The target is a C6 transcription factor from Purpureocillium.

Target sequence: MVEAREVDLDRSLTFSLFAQRGAFTGFHVDSPDATWVCLEWGLKLWIFATDTNESEMVKFTDEGDNWVPDSVIAIVLEPGDTLIMPSAQLLPHAVLTLADSRMTGGMFMDALRILESIEKLLWISIRPSVSNEPIPLQLLRGWSHLRKLFYDRNQSTTDRARFEKITGLLRENLSCQCAVSG

Starting binder sequence: MKILILQFLDEDLNVLQSVDVEIPDSIDLSEFGDEIYENEGKKYIFYPRIEVNEDGDLKVNIVIKKKN

Every structure and effect described here comes from computational prediction, and no binding was measured.

## Mutant 1: L4F, Y37F

After L4F and Y37F, the binder is predicted to bind more loosely. In the parent sequence, strand residue L4 rests against target L98, while loop residue Y37 grazes target G22 and A23. The mutant cannot be placed reliably, so the added bulk and the missing hydroxyl are both possible causes.

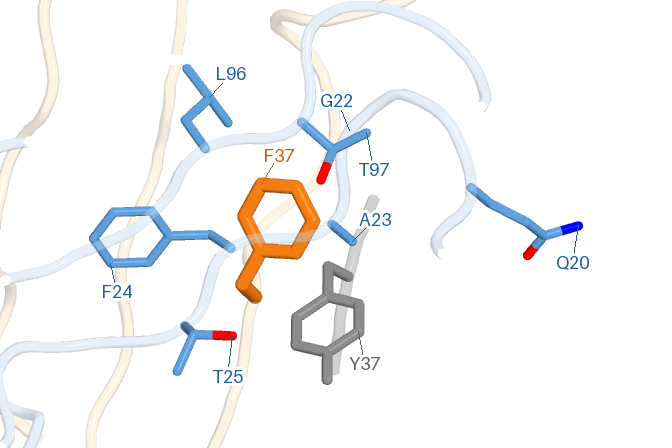
Y37F near target G22 and A23, with the mutant laid onto the earlier pose, the old side chain gray, the new one orange and target residues blue. Only one of the repeated predictions is pictured each time, with dashes for its possible hydrogen bonds; some don't hold up in repeat predictions, and the text doesn't count them.

## Mutant 2: E35Y

The E35Y interaction is predicted to keep about the strength of the parent sequence, which is retained. Binder loop residue E35 forms a salt bridge with target R21, whereas tyrosine only brushes it. This charge pair appears dispensable.

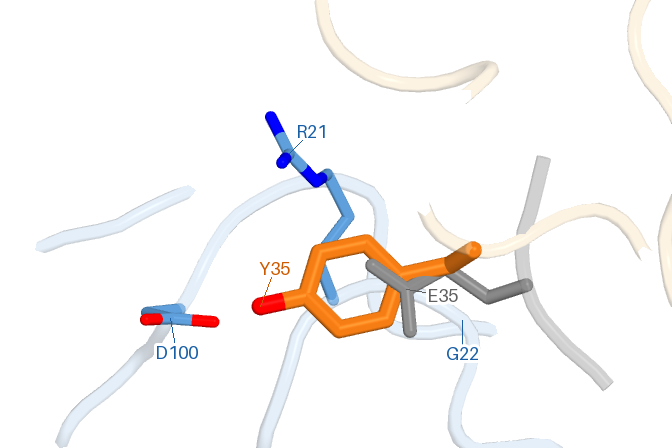
E35Y beside target R21, G22 and D100.

## Mutant 3: Q17F, V21M

The computed verdict on Q17F with V21M is destabilizing for binding. On the binder's second strand, Q17 lies against target V68 and V72 and hydrogen-bonds to the backbone of P69 and D70, while V21 contacts target L45 and A74. Phenylalanine cannot make those bonds and methionine may fit poorly, but the mutant's position is too uncertain to tell.

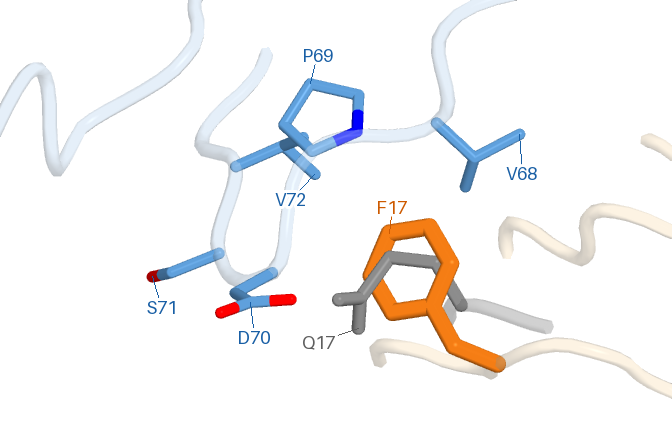
Q17F beside target V68 through V72.

## Mutant 4: F8L, P24N

For F8L with P24N, the takeaway is that predicted binding deteriorates. F8, on the binder's first strand, sits in a hydrophobic patch of target F24, F27, I47 and V68, and loop residue P24 touches target E78. No dependable pose emerges. Leucine may underfill the patch, though asparagine could also contribute.

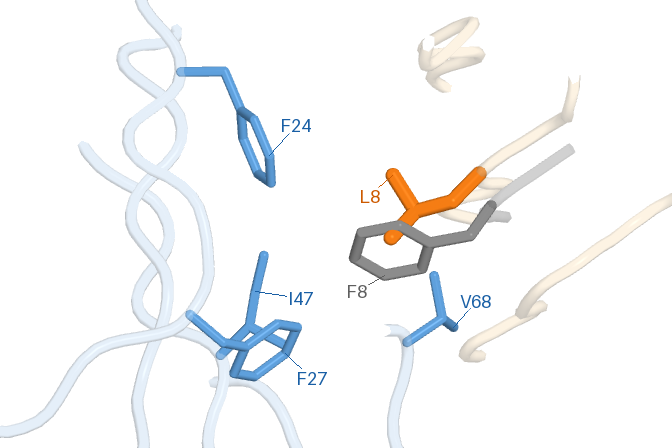
F8L among target F24, F27, I47 and V68, with the mutant laid onto the earlier pose.

## Mutant 5: V15I, I27F

With V15I and I27F, the binder is expected to bind more avidly, and this mutant becomes the parent sequence. Loop position 15 has no lasting target contact in either form. At loop position 27, isoleucine touches target L43, and phenylalanine also reaches L98. Binder P24 gains target L43, while F8 loses target I47. Wider hydrophobic coverage could explain the gain, but neither substitution is tested alone.

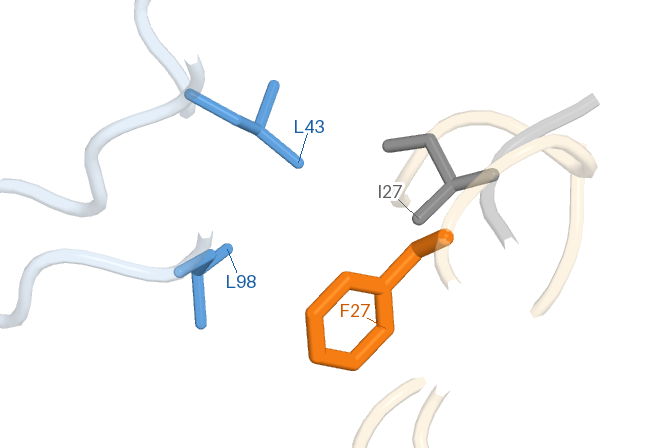
I27F with target L43 and L98, the old binder laid onto the new pose.

## Mutant 6: I5V, K43D

After I5V and K43D, the binder is predicted to bind more tightly, and both are carried forward. Neither strand position 5 nor loop position 43 steadily contacts the target, before or after, so the effect is presumably indirect. Binder Y37 now lies against target R21 and hydrogen-bonds to it, and N39 bonds to the backbone of target G22. Binder I64 and K65 lose their contacts with target V68 and N66, respectively.

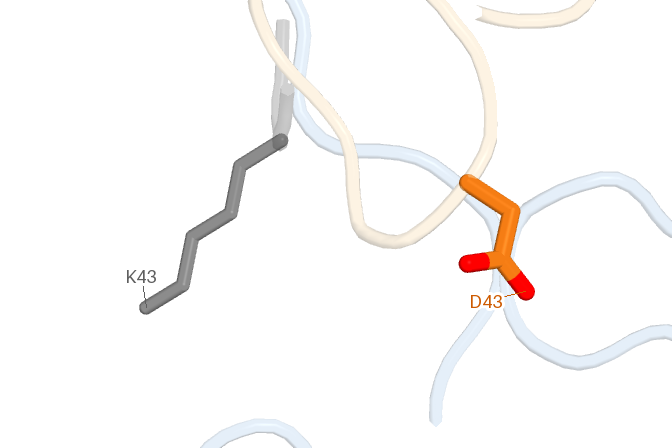
K43D, with the old binder laid onto the new pose and no target residue close enough to draw.

## Mutant 7: F8V, F46S

The F8V and F46S mutant is predicted to lose a great deal of strength against the parent sequence. Binder F8 covers target F24, F27 and V68, and F46, on the third strand, meets target F24 and D65. The mutant finds no trustworthy placement. Removing both rings probably leaves target F24 poorly covered.

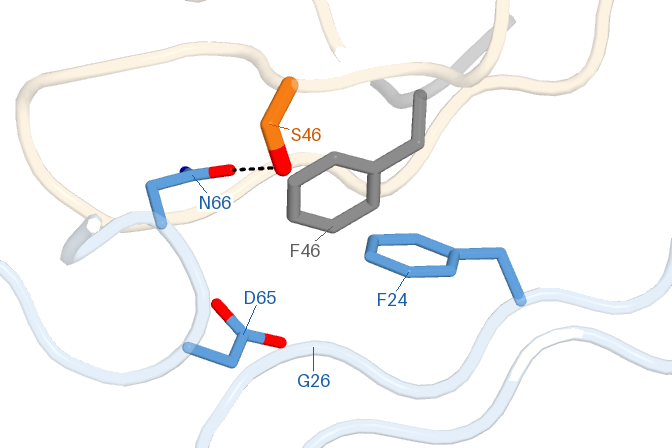
F46S near target F24, G26, D65 and N66.

## Mutant 8: V19S, N39L

V19S with N39L is computed to destabilize binding. Strand residue V19 contacts target V72, I73 and A74, whereas serine only skims V72 and I73. Loop residue N39 hydrogen-bonds to the backbone of target G22 and F24; leucine stays against A23 and F24 but cannot make those bonds. Either the polar group at a hydrophobic site or the reverse could be responsible.

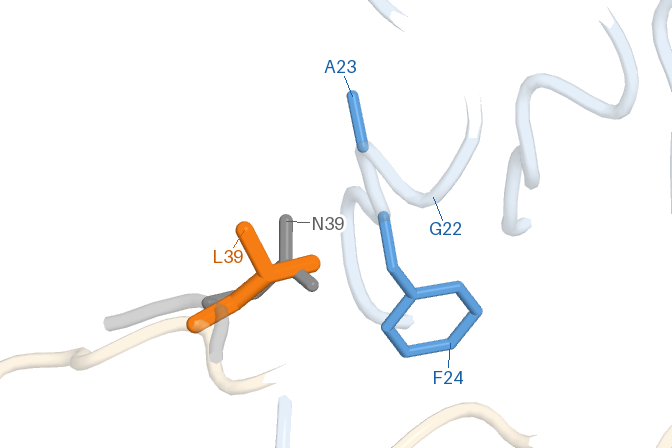
N39L beside target G22, A23 and F24.

## Mutant 9: F27I, G41S

The takeaway for F27I with G41S is that predicted binding improves, making this the new parent sequence. Restoring isoleucine keeps target L43 but gives up L98. In a binder loop, G41 hardly reaches target D65, while serine hydrogen-bonds to it. Binder F8 also regains target I47, although other contacts go. The new bond is a plausible but unisolated cause, and position 27 evidently does not need a ring.

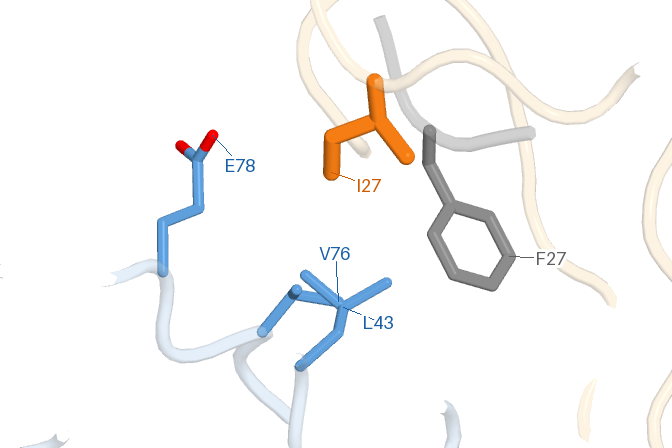
F27I near target L43, V76 and E78, with the old binder laid onto the new pose.

## Mutant 10: K42E

With K42E, the binder is expected to bind less avidly. Neither side chain at this loop position holds a target contact, so contacts do not explain the loss. Charge reversal in a loop that approaches acidic target D65 is one possibility.

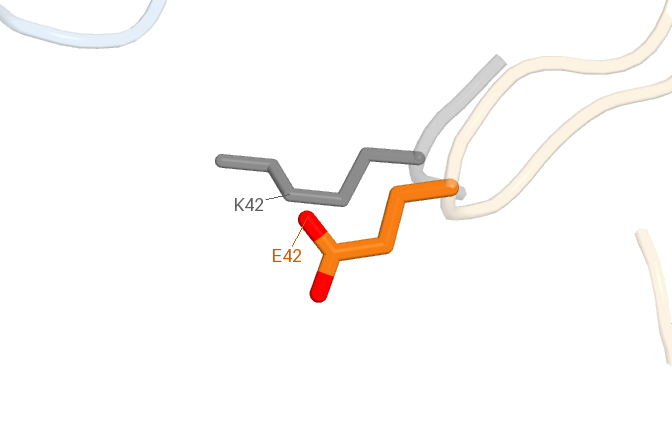
K42E, with no target residue close enough to draw.

## Mutant 11: E31G, F46H

After E31G and F46H, predicted binding is looser. Binder loop residue E31 scarcely meets target R21, while glycine bonds to it through the backbone. H46 keeps phenylalanine's contact with target F24 and trades packing against D65 for a hydrogen bond to its backbone. The new bonds may not repay a more polar ring or a more flexible loop.

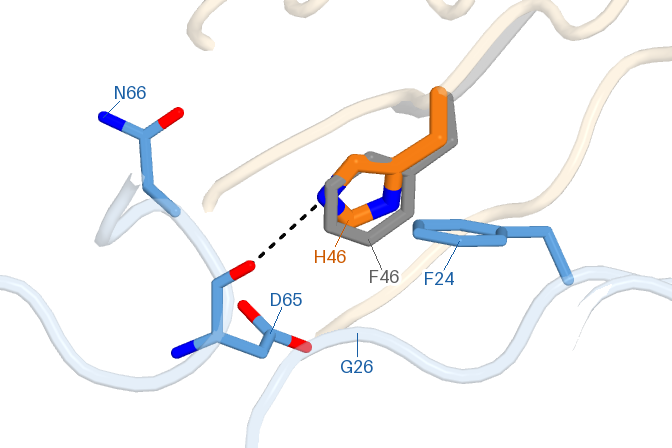
F46H near target F24, G26, D65 and N66.

## Mutant 12: F8K, V21I

The modelled interaction with F8K and V21I falls far below the strength of the parent sequence. Binder K8 leaves target F24, F27 and I47, forming a salt bridge with E63 and a hydrogen bond to the N66 backbone. The pose shifts: binder position 21 moves from target A74 to I47 and V72, and L6 loses target L45 and I47. A charge probably cannot replace the ring in this hydrophobic patch, though V21I may share the blame.

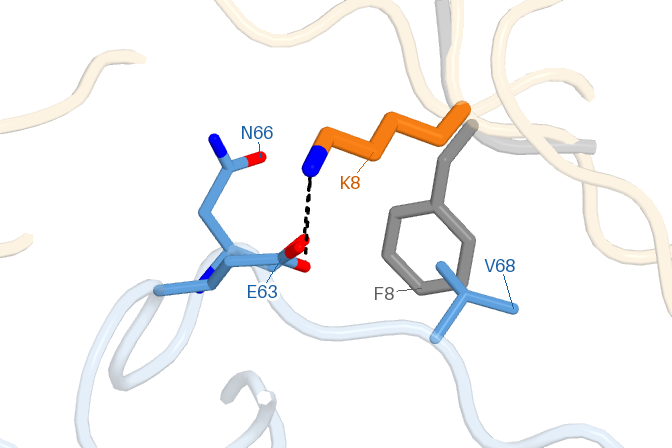
F8K with target E63, N66 and V68, the old binder laid onto the new pose.

## Mutant 13: I50E

The computed verdict on I50E is strongly destabilizing. I50, on the binder's third strand, nestles against target L96 and L98, and glutamate keeps neither contact. Binder N39 also loses target G22 and A23. This lone substitution suggests that the leucines need a nonpolar partner, as burying a carboxylate is costly.

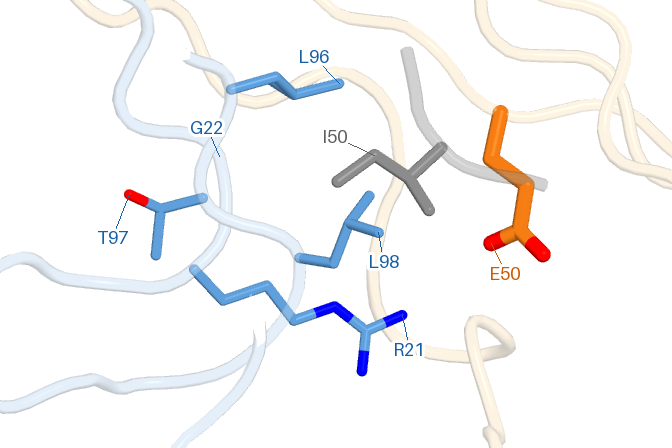
I50E near target R21, G22, L96, T97 and L98.

## Mutant 14: L16V, Q17K

For L16V with Q17K, predicted binding holds steady, and the parent sequence stays. Binder V16 still touches target V68. K17 keeps glutamine's contacts with target V68 and V72 and its bond to the D70 backbone, losing the bond to P69. A long, flexible side chain with a polar tip seems sufficient here.

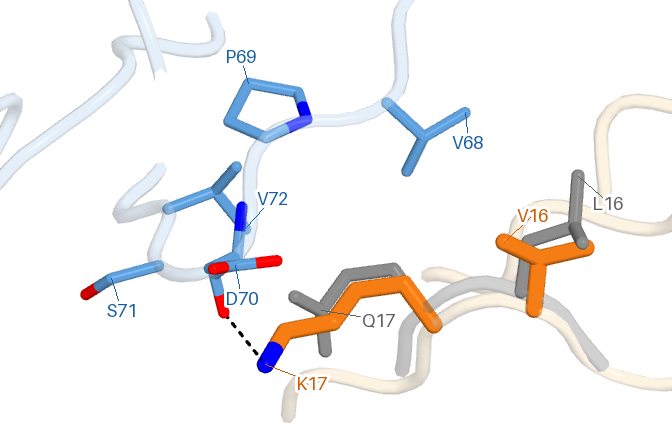
Q17K and L16V beside target V68 through V72.

## Mutant 15: P24S

With P24S, the binder is expected to bind more avidly, and serine joins the parent sequence. Both proline and serine make only glancing contact with target E78, so contacts offer no explanation. Serine may let this binder loop settle more comfortably.

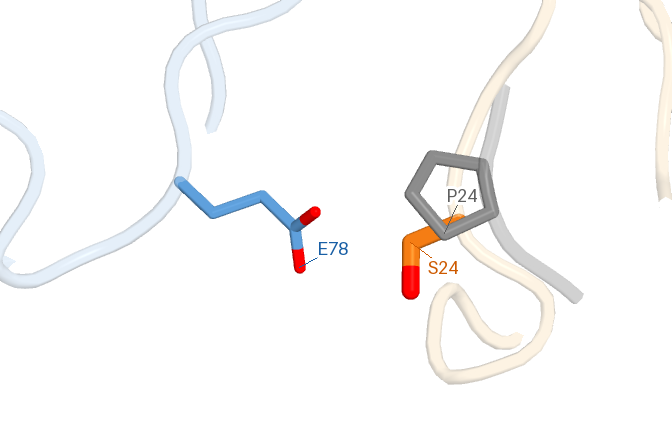
P24S beside target E78.

## Mutant 16: Y44W, F46V

After Y44W and F46V, the binder is predicted to bind less tightly. On its third strand, Y44 touches target N66, and tryptophan adds F24 and a hydrogen bond to D65. V46 keeps target F24 but loses D65, while binder F8 loses target F24. Tryptophan may crowd the site, or valine may be too small to replace the ring.

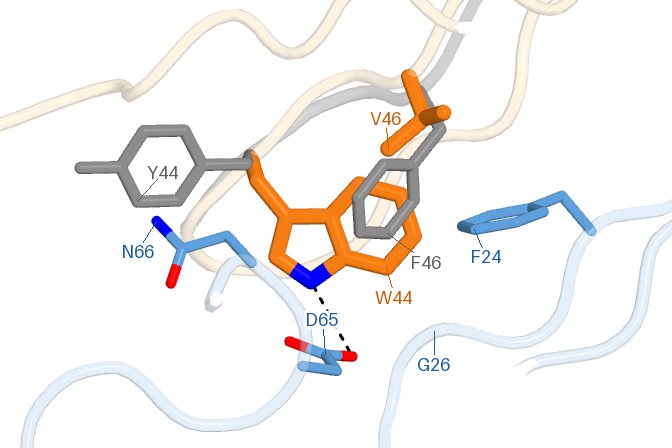
Y44W and F46V near target F24, G26, D65 and N66.

## Mutant 17: V60L, I64V

The V60L and I64V mutant is predicted to lose strength against the parent sequence. On the binder's fourth strand, position 60 contacts target L96 in both forms. I64 grazes target N66 and V68, and valine only V68. Despite gains elsewhere, binder I50 loses target L96 and L4 loses target L45, perhaps because the larger leucine displaces its neighbors.

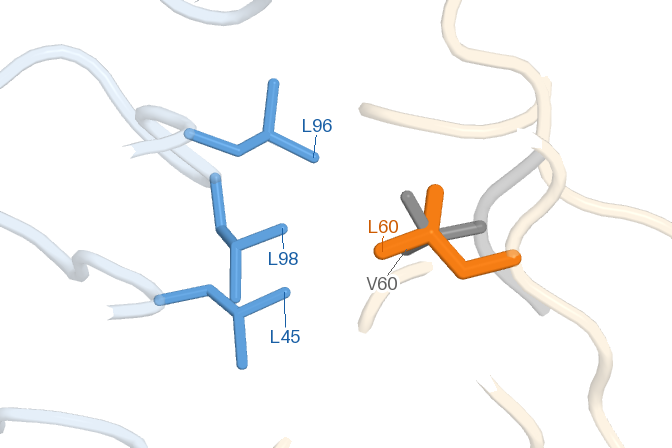
V60L near target L45, L96 and L98.

## Mutant 18: Q17H, P48N

Q17H with P48N is computed to be strongly destabilizing. Binder H17 keeps target V72 and the bond to the P69 backbone, but loses V68 and the bond to D70. On the third strand, N48 touches target L96 as proline does, now with a polar amide. Binder F8, V19 and F46 lose target F24, V72 and D65, respectively. Either substitution could be unsettling the strand contacts.

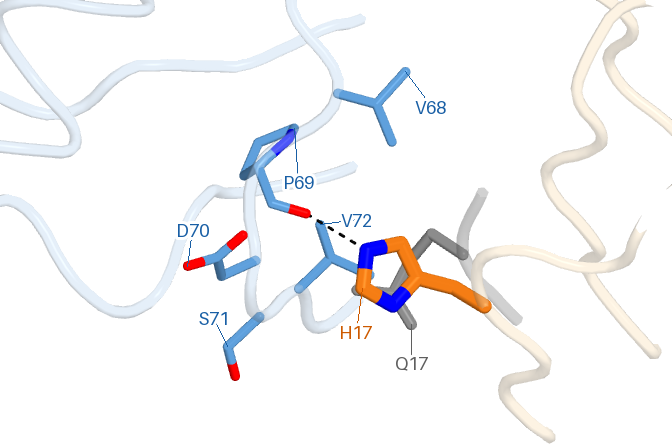
Q17H beside target V68 through V72.

## What the predictions favor

The best design is mutant 15, which carries I5V, V15I, P24S, G41S and K43D. It has a confidently modelled interface and is predicted to bind far better than the start.

Final binder sequence: MKILVLQFLDEDLNILQSVDVEISDSIDLSEFGDEIYENESKDYIFYPRIEVNEDGDLKVNIVIKKKN

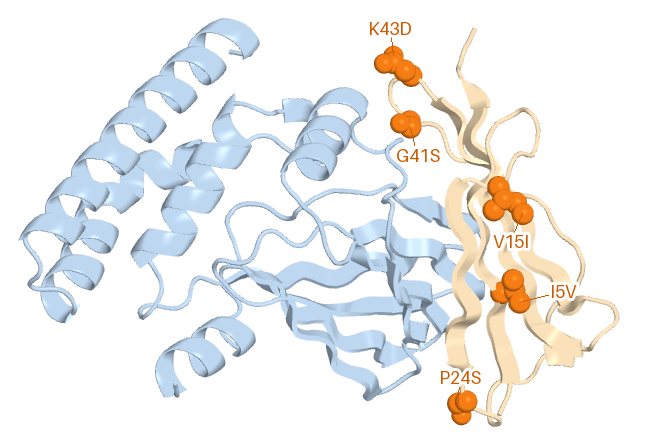
The final complex, with the target pale blue, the binder pale orange and side chains that differ from the start as orange spheres.

The predictions favor a hydrophobic strand face on the binder. The clearest need is a nonpolar residue at position 50, against target L96 and L98. Phenylalanines at 8 and 46 flank target F24, and every replacement fares worse, though always alongside another substitution. Binder L4, L6, V19, V21, P48, V60 and I62 complete this face with aliphatic side chains.

Around it, the favored design has hydrogen-bonding side chains: Y37 for target R21, N39 for the backbone of target G22 and F24, and S41 for target D65. Glutamine or lysine suits binder position 17, and serine is preferred to proline at 24, while the E35 salt bridge appears optional.

The predictions argue against charged or polar groups on the hydrophobic face and against glutamate at binder position 42. More tentatively, they disfavor rings at 17 and new hydrogen bonds gained at the expense of hydrophobic packing.